Editing a minibinder against a Clostridiaceae anti-sigma factor antagonist

The target was an anti-sigma factor antagonist from Clostridiaceae.

Target sequence: MIIETYIQEHIKIVKISGEVNFENYREFGEGLMRSIKGSHNILLDLEGLTYLNSMGLSCIVKAYAFVKKDKRDFKLCALKEPIKKLFTITKLDKMIALYETLEDARSAYKK

Starting binder sequence: NSSKKAAKKIIKELKKEGKKLEKKYGDVDSSELIRVFLEVLRKNKDAFSEKAFKQLVLIFKSFEDDDLDYDFLVFWFERLIESVVEYGKIILQ

Predicted starting complex, target first:
């Protein structure tokens, strides 16, 4: 799996590609926690994420908790349907803002 | 149903034990909170399949070195326990 970051319009976009599984979830969690450092509001772009298990889901939840404790916003976009299902069955979609597209999420931040 | 009742019982125990630690220290040490939560999980092992129980232990342990507050940890573990009881095959893949 690959994590790429860039800043656009005062938002740090964290793009995640590939698979998060039992073999790499620790590496994913560490990389994600490094990516959210700083003062920027965070947007996770999950368009390239093709597989996520419960350990990977917990890594995202941990990142959300740290960003919210730091008084910053944390949004997700472009979830594939199997991954979106993990968020709906755990009711994380009621707590974390999910958007269909990167553009929708950026528009939400401009307000 | 009996699965939902078991999940509610476990969540009630987690909250009770977490509140004891919170009252004692104010800012709860994540490692102590996780240790207490693992004891509650272990006491209620029969509510889960062996695979589900092992994965919950791994997830709970993954939070032991983090500086996260009590309310968040209880919230997330509540979500996990309810989801495992209702949607075990999907959440545990």
């Amino acid at each position: 799996m690959i994590i790429e970051t860039y800043i656009q319009e005062h938002i740090k976009i964290v793009k995640i590609s590939g698979e998060v599984n039992f073999e790499n979830y620790r590496e994913f969690g560490e990389g994600l926690m490094r990516s959210i450092k700083g003062s920027h509001n965070i947007l996770l772009d999950l368009e390239g994420l093709t597989y996520l298990n419960s350990m990977g889901l917990s890594c995202i939840v941990k990142a959300y908790a740290f960003v919210k404790k730091d008084k910053r916003d944390f949004k997700l976009c472009a979830l594939k349907e199997p991954i979106k299902k993990l968020f709906t069955i755990t009711k994380l979609d009621k707590m974390i803002a999910l958007y269909e597209t990167l553009e929708d999420a950026r528009s939400a931040y401009k307000k | 149903n009996s699965s939902k009742k078991a999940a509610k019982k476990i969540i009630k125990e987690l909250k009770k034990e977490g509140k004891k630690l919170e009252k004692k220290y104010g800012d709860v040490d994540s490692s102590e909170l996780i240790r207490v939560f693992l004891e509650v999980l272990r006491k209620n092992k029969d509510a889960f399949s062996e695979k589900a129980f092992k994965q919950l232990v791994l997830i709970f342990k993954s939070f032991e070195d983090d500086d996260l507050d009590y309310d968040f940890l209880v919230f997330w573990f509540e979500r996990l326990i309810e989801s495992v009881v209702e949607y075990g095959k999907i959440i545990l893949q």

Nothing was measured in a lab; every structure and every effect on binding here was predicted by a model.

Trial 1 made the edit Phe63Leu in the binder's third helix, where the phenylalanine rested against target Ser58 and Lys62. With this edit, binding was expected to decrease relative to the starting design. The variant could not be placed reliably on the target, so its contacts were unknown. Leucine may have been too small to replace the broad face of the ring.

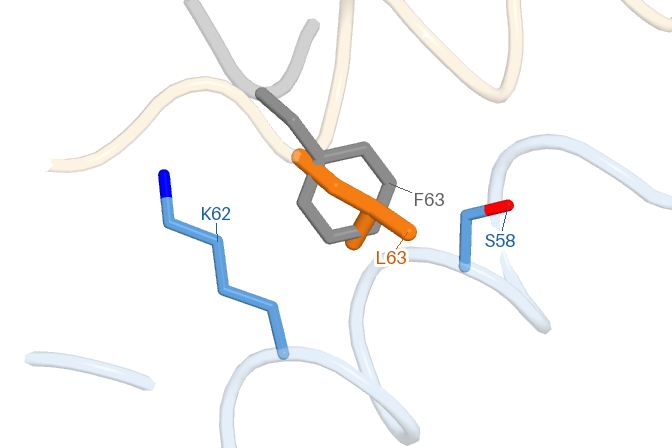
Phe63Leu beside target Ser58 and Lys62, with the old side chain in gray, the new one in orange and target residues in blue. Throughout, dashed lines are the polar contacts of just the one model drawn; some don't hold up in repeat predictions, and the text doesn't count them.

Trial 2 paired Asp66Tyr with Ser83Met. Binder Asp66, in the loop after helix 3, formed a salt bridge with target Lys62, while Ser83, in the binder's fourth helix, hydrogen-bonded to the backbone of target Ile89. Put simply, the pair was predicted to make the binder stick less tightly. No trustworthy complex emerged. Lost polar contacts or added bulk could have been responsible, at either position.

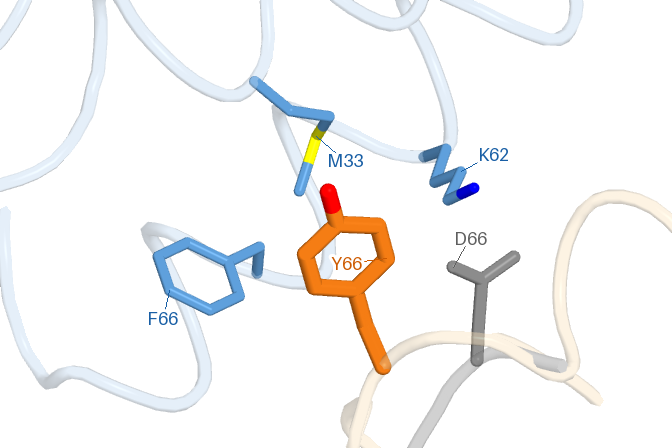
Asp66Tyr with target Met33, Lys62 and Phe66.

Trial 3 tried Leu58Met in binder helix 3, where leucine lay against target Phe22 and Met55. The prediction for Leu58Met read: probably a neutral change. Methionine touched the same residues, suggesting that this greasy patch accepted either similarly sized hydrophobic side chain. The starting design remained the current lead.

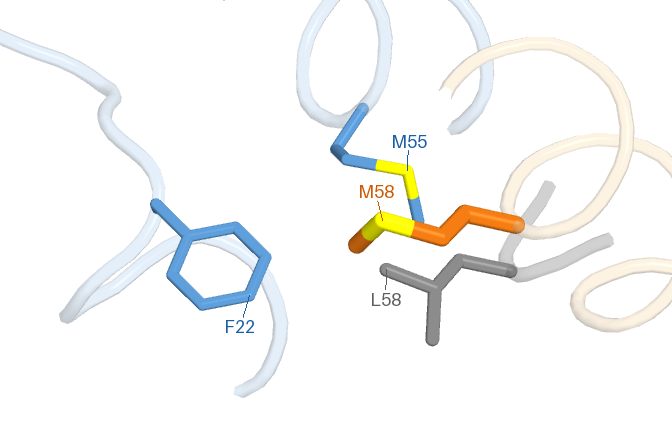
Leu58Met with target Phe22 and Met55.

Trial 4 made Trp76Leu in binder helix 4. The tryptophan spread across target Leu57, Ser58, Val61, Thr90 and Leu92. Once leucine took its place, binding was expected to fall sharply relative to the current lead. The model found no dependable binding arrangement. A much smaller side chain probably left this largely nonpolar part of the target unfilled.

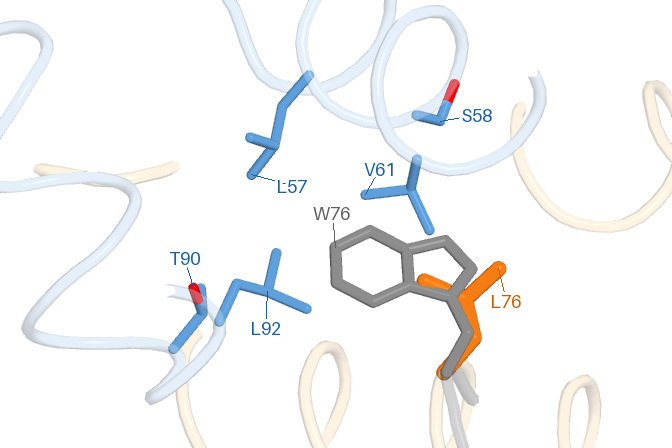
Trp76Leu with target Leu57, Ser58, Val61, Thr90 and Leu92.

Trial 5 made Phe72Ile, one turn earlier in the same helix, where the ring touched target Val61, Tyr64 and Ala65. In short, the edit was predicted to make the binder stick more tightly, and this variant became the current lead. Isoleucine kept target Tyr64 and Ala65, gave up Val61 and reached Lys68 and Met95. Binder Trp76 also gained a hydrogen bond to target Ser58, and binder Arg79 met target Thr90. The compact, branched side chain may have let the helix settle more comfortably.

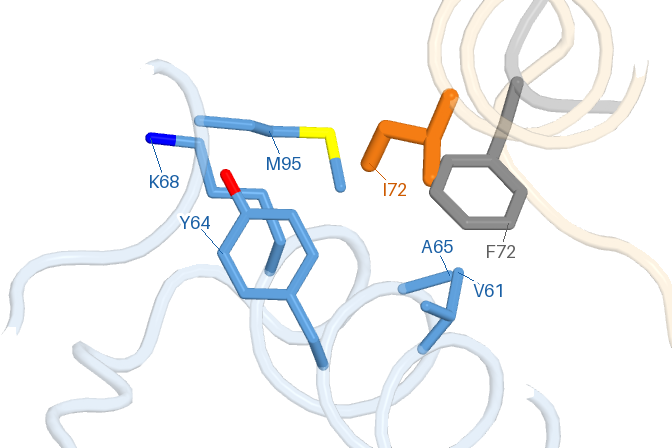
Phe72Ile with target Val61, Tyr64, Ala65, Lys68 and Met95.

Trial 6 combined Trp76Tyr and Ile90Tyr. The tryptophan covered the patch around target Val61 and hydrogen-bonded to target Ser58, while Ile90, in the binder's C-terminal tail, only grazed target Leu86. The computed verdict on the pair: probably a better binder. Both edits were carried forward.

Binder Tyr76 retained the hydrogen bond and the packing against target Ser58, Val61 and Leu92. Binder Tyr90 lay across target Lys85, Leu86 and Ile89 and hydrogen-bonded to the backbone of target Pro82. Elsewhere, binder Asp69 formed a backbone hydrogen bond with target Ala65, while binder Asp67 lost its salt bridge to target Lys69. A ring with a polar tip plausibly suited both sites, but neither edit could be credited alone.

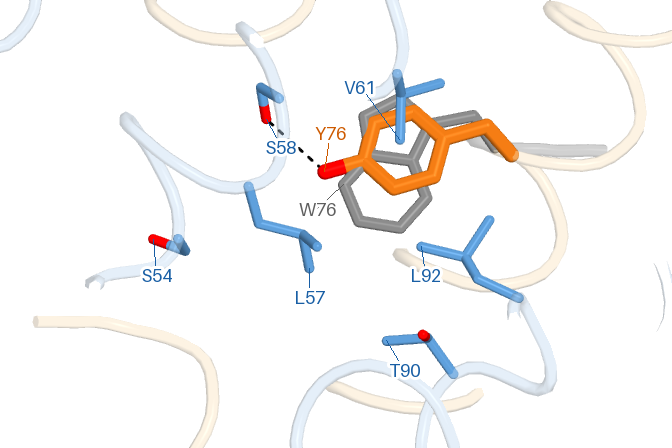
Trp76Tyr with target Ser54, Leu57, Ser58, Val61, Thr90 and Leu92.

Trial 7 put Ile91Asp in the binder's tail. The isoleucine leaned on target Ile89, and its backbone hydrogen-bonded to target Ser54. With aspartate there, binding was expected to decrease relative to the current lead. The new residue only brushed target Ser54, and binder Ser83 and Tyr87 lost their contacts with target Ile89. A carboxylate was probably a poor cover for that hydrophobic side chain, since charged groups are costly to take out of water.

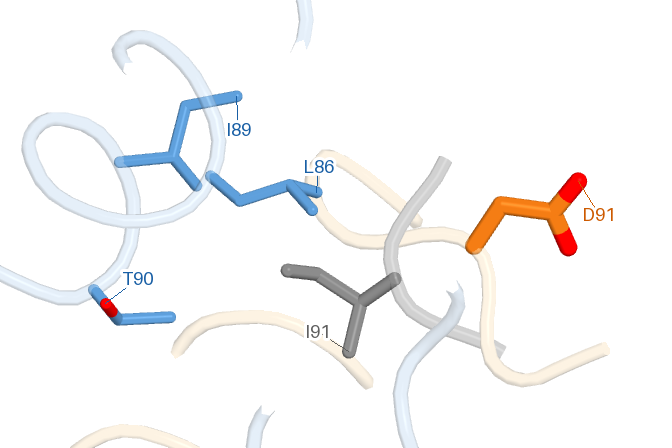
Ile91Asp with target Leu86, Ile89 and Thr90.

Trial 8 made Tyr90Leu, replacing the tail ring that touched target Lys85, Leu86 and Ile89 and bonded to the backbone of target Pro82. Put simply, the modelled binder stuck less tightly. Leucine sat against target Ser54 instead, and binder Leu92 moved onto target Leu86. The tail apparently rearranged without the ring and its hydroxyl. This favored tyrosine over leucine here, though it did not settle which edit had driven trial 6.

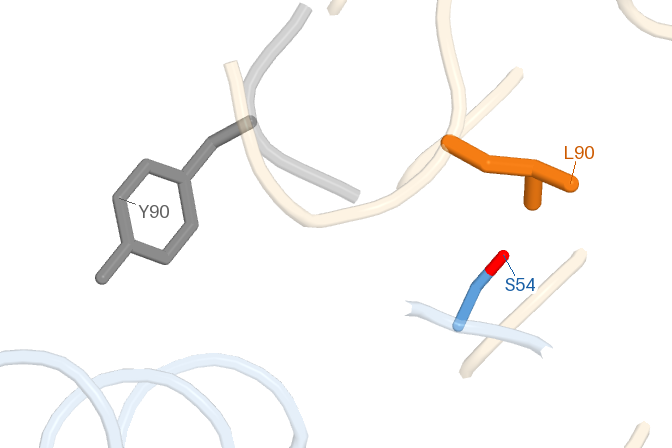
Tyr90Leu with target Ser54, the old binder laid onto the new pose.

Trial 9 tried Leu68Tyr in the loop between binder helices 3 and 4, where leucine contacted target Lys62, Ala65 and Phe66. The prediction for this edit: probably no real change. Tyrosine kept those partners, and binder Asp67 regained its salt bridge to target Lys69. The site seemed to have room for a ring without rewarding it, and the current lead kept leucine.

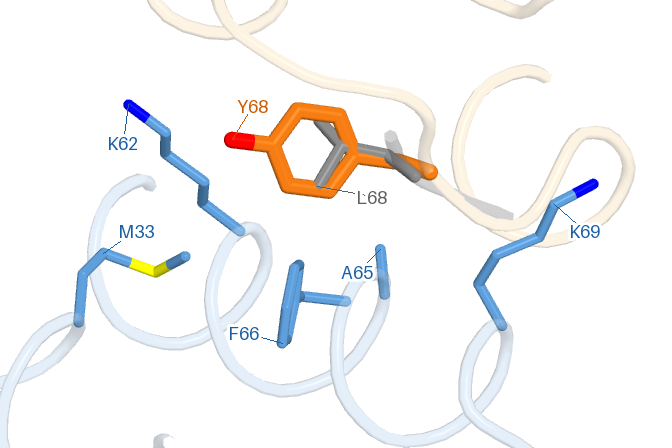
Leu68Tyr with target Met33, Lys62, Ala65, Phe66 and Lys69.

Trial 10 made Ile72Phe, putting the original residue back where isoleucine touched target Tyr64, Ala65, Lys68 and Met95. After this reversal, binding was expected to decrease. The ring recovered target Val61 but lost Lys68. Binder Leu68 also came off target Lys62, and binder Asp69 lost its backbone hydrogen bond with target Ala65. The extra bulk may have kept the neighboring loop from seating, consistent with trial 5.

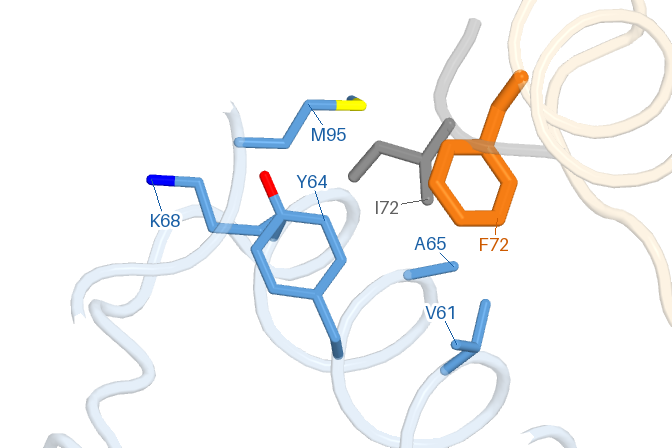
Ile72Phe with target Val61, Tyr64, Ala65, Lys68 and Met95.

Trial 11 combined Gln55Glu and Leu58Met in binder helix 3. The glutamine rested on target Phe22, and the leucine by now only skimmed target Met55. In plain terms, the pair was predicted to loosen the binder's grip. Methionine made fuller contact with target Met55, but glutamate hardly reached target Phe22, and binder Ser83 and Tyr87 let go of target Ile89. A new charge beside an aromatic ring was a plausible cause, although Leu58Met had been neutral on its own only in an earlier design.

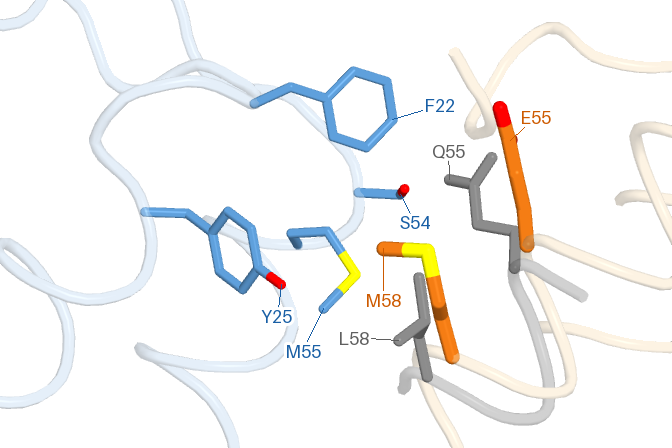
Leu58Met and Gln55Glu with target Phe22, Tyr25, Ser54 and Met55.

Trial 12 paired Gln55Asp with Ile72Phe, changing the glutamine on target Phe22 and the isoleucine among target Tyr64, Ala65, Lys68 and Met95. The computed verdict: probably a much worse binder. Aspartate still touched target Phe22, and phenylalanine again traded target Lys68 for Val61. Binder Phe63 lost target Val61, and binder Leu68 lost target Lys62 and Phe66. Since Ile72Phe alone had cost less, the aspartate probably added a penalty.

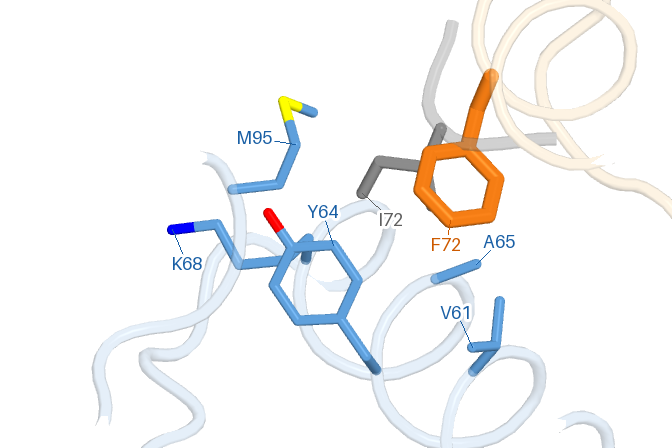
Ile72Phe among target Val61, Tyr64, Ala65, Lys68 and Met95.

Trial 13 made Tyr76Lys in binder helix 4, where tyrosine hydrogen-bonded to target Ser58 and pressed against target Val61 and Leu92. With lysine there, binding was expected to drop steeply relative to the current lead. The binder's position became too uncertain to read contacts from. Lysine would have brought a charge into a mostly hydrophobic site, and together with trial 4 this suggested a need for a large aromatic side chain.

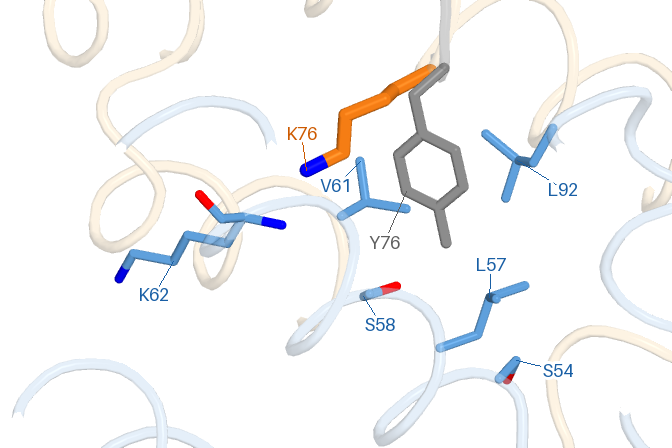
Tyr76Lys laid onto the earlier design's pose, with target Ser54, Leu57, Ser58, Val61, Lys62 and Leu92.

Trial 14 tried Ser62Thr in binder helix 3, where the serine's backbone hydrogen-bonded to target Lys62. Put simply, the binder was predicted to stick about as before. Threonine kept that bond, presumably because a main-chain contact depends little on an added methyl group. The edit was not carried forward.

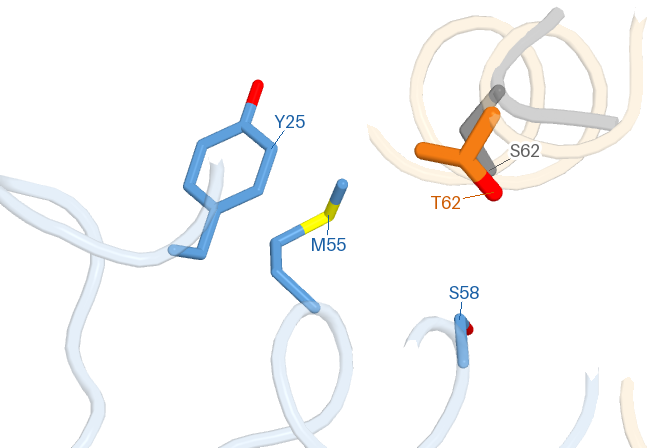
Ser62Thr with target Tyr25, Met55 and Ser58.

Trial 15 made Ser83Ala in binder helix 4, where serine hydrogen-bonded to the backbone of target Ile89. The prediction for Ser83Ala read: probably a better binder. This variant became the current lead. Alanine made only glancing contact with target Ile89 and Thr90, while binder Glu82 gained a salt bridge to target Lys91. That bridge, alanine's preference for helices and no longer having to strip water from a hydroxyl may together have outweighed the lost bond.

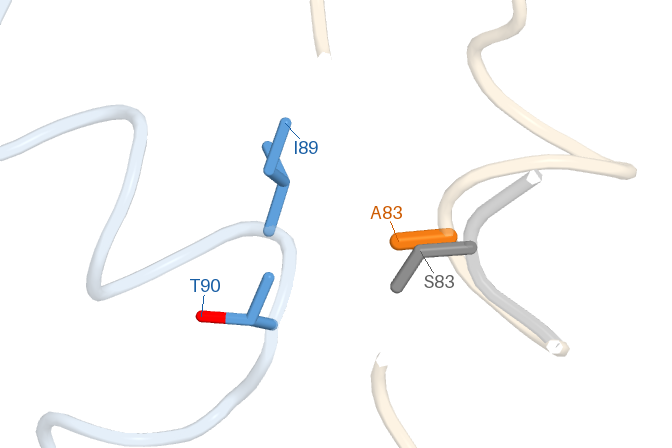
Ser83Ala with target Ile89 and Thr90.

Trial 16 applied Ile91Asp to the updated design, whose tail isoleucine still rested on target Ile89. With this edit, binding was expected to decrease relative to the current lead. Aspartate held no stable contact, and binder Tyr87 again came off target Ile89. A new backbone hydrogen bond from binder Gln93 to target Asn53 evidently did not compensate. As in trial 7, lost hydrophobic cover was the likely reason.

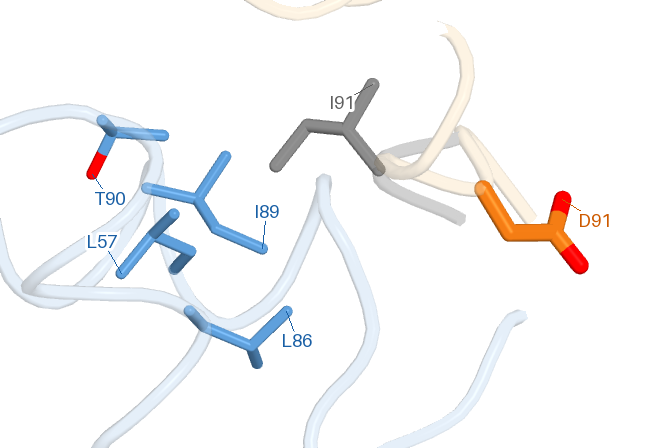
Ile91Asp with target Leu57, Leu86, Ile89 and Thr90.

Trial 17 made Ile59Val in binder helix 3, where isoleucine sat against target Met55. In short, the modelled binder held on less tightly. Valine only brushed target Ser54, Met55 and Ser58. Binder Tyr76 picked up target Leu57, but binder Leu68 and Asp69 lost target Phe66 and Ala65, respectively. Being one carbon shorter probably weakened the local packing and shifted the binder.

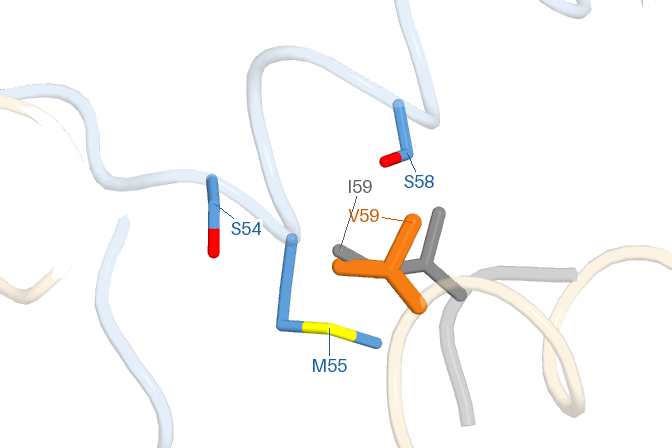
Ile59Val with target Ser54, Met55 and Ser58.

Trial 18 combined Asp65Trp and Arg79Ala. The loop aspartate touched target Lys62, and the helix 4 arginine lay along target Thr90 and Lys91, close to the latter's like charge. The computed verdict on the pair: probably a far worse binder. Tryptophan found no lasting partner, alanine scarcely reached the arginine's former neighbors, and binder Phe63 lost target Val61. Any relief from charge repulsion was apparently outweighed by lost packing or the loss of an acid near target Lys62, but the edits could not be separated.

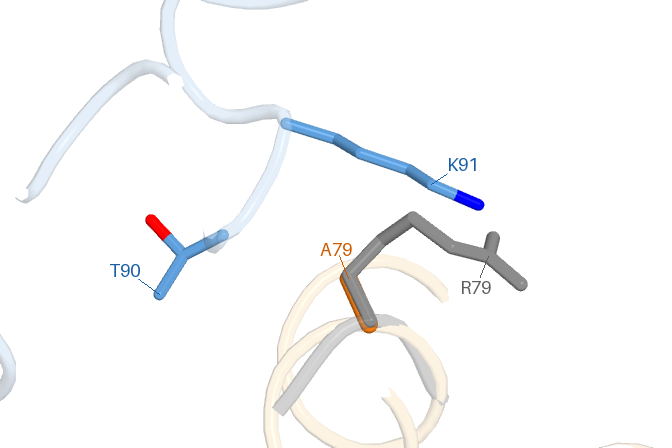
Arg79Ala with target Thr90 and Lys91.

Trial 19 made Leu68Arg, changing the loop leucine that contacted target Lys62, Ala65 and Phe66. Once arginine was in place, binding was expected to decrease relative to the current lead. It kept target Lys62 and Ala65 but lost Phe66, and binder Asp69 came away from target Ala65 and Lys69. Because tyrosine had been tolerated here, positive charge near the target's lysines was a likelier problem than size.

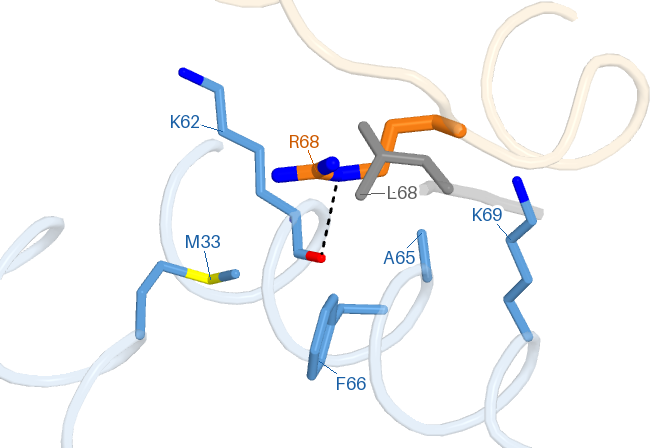
Leu68Arg with target Met33, Lys62, Ala65, Phe66 and Lys69.

The best design overall came from trial 15 and carried Phe72Ile, Trp76Tyr, Ser83Ala and Ile90Tyr. It was predicted to bind far better than the starting design, with a confidently modelled interface.

Final binder sequence: NSSKKAAKKIIKELKKEGKKLEKKYGDVDSSELIRVFLEVLRKNKDAFSEKAFKQLVLIFKSFEDDDLDYDILVFYFERLIEAVVEYGKYILQ

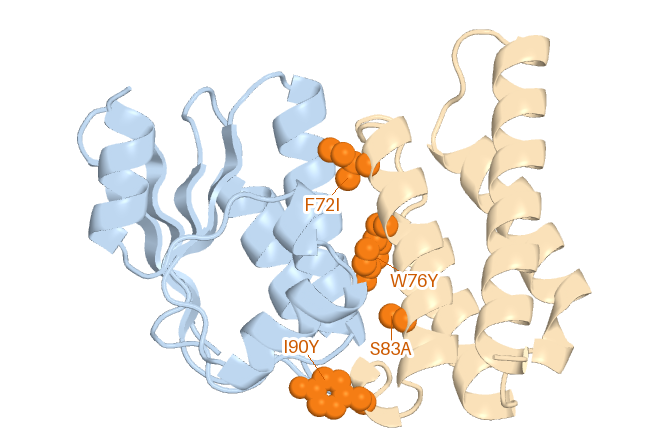
The whole final complex, with the target in pale blue, the binder in pale orange and side chains that differ from the start as orange spheres.

For this target, the predictions favored an aromatic residue at binder position 76 that could cover target Val61 and Leu92 and hydrogen-bond to target Ser58. Around it, they preferred isoleucine to phenylalanine at binder position 72, phenylalanine to leucine at 63, isoleucine to valine at 59 and alanine to serine at 83. They also favored covering target Ile89 with binder Tyr87, Tyr90 and Ile91. There was latitude for leucine or methionine at binder position 58, serine or threonine at 62, and leucine or tyrosine at 68.

On the weaker evidence of paired edits, the predictions supported keeping binder Gln55 by target Phe22, the binder's acidic loop near target Lys62, and binder Arg79 along target Thr90 and Lys91. They argued against shrinking the hydrophobic side chains at binder positions 59 and 63, removing the ring at 76, and putting charge onto hydrophobic contacts, whether arginine at 68, lysine at 76 or aspartate at 91.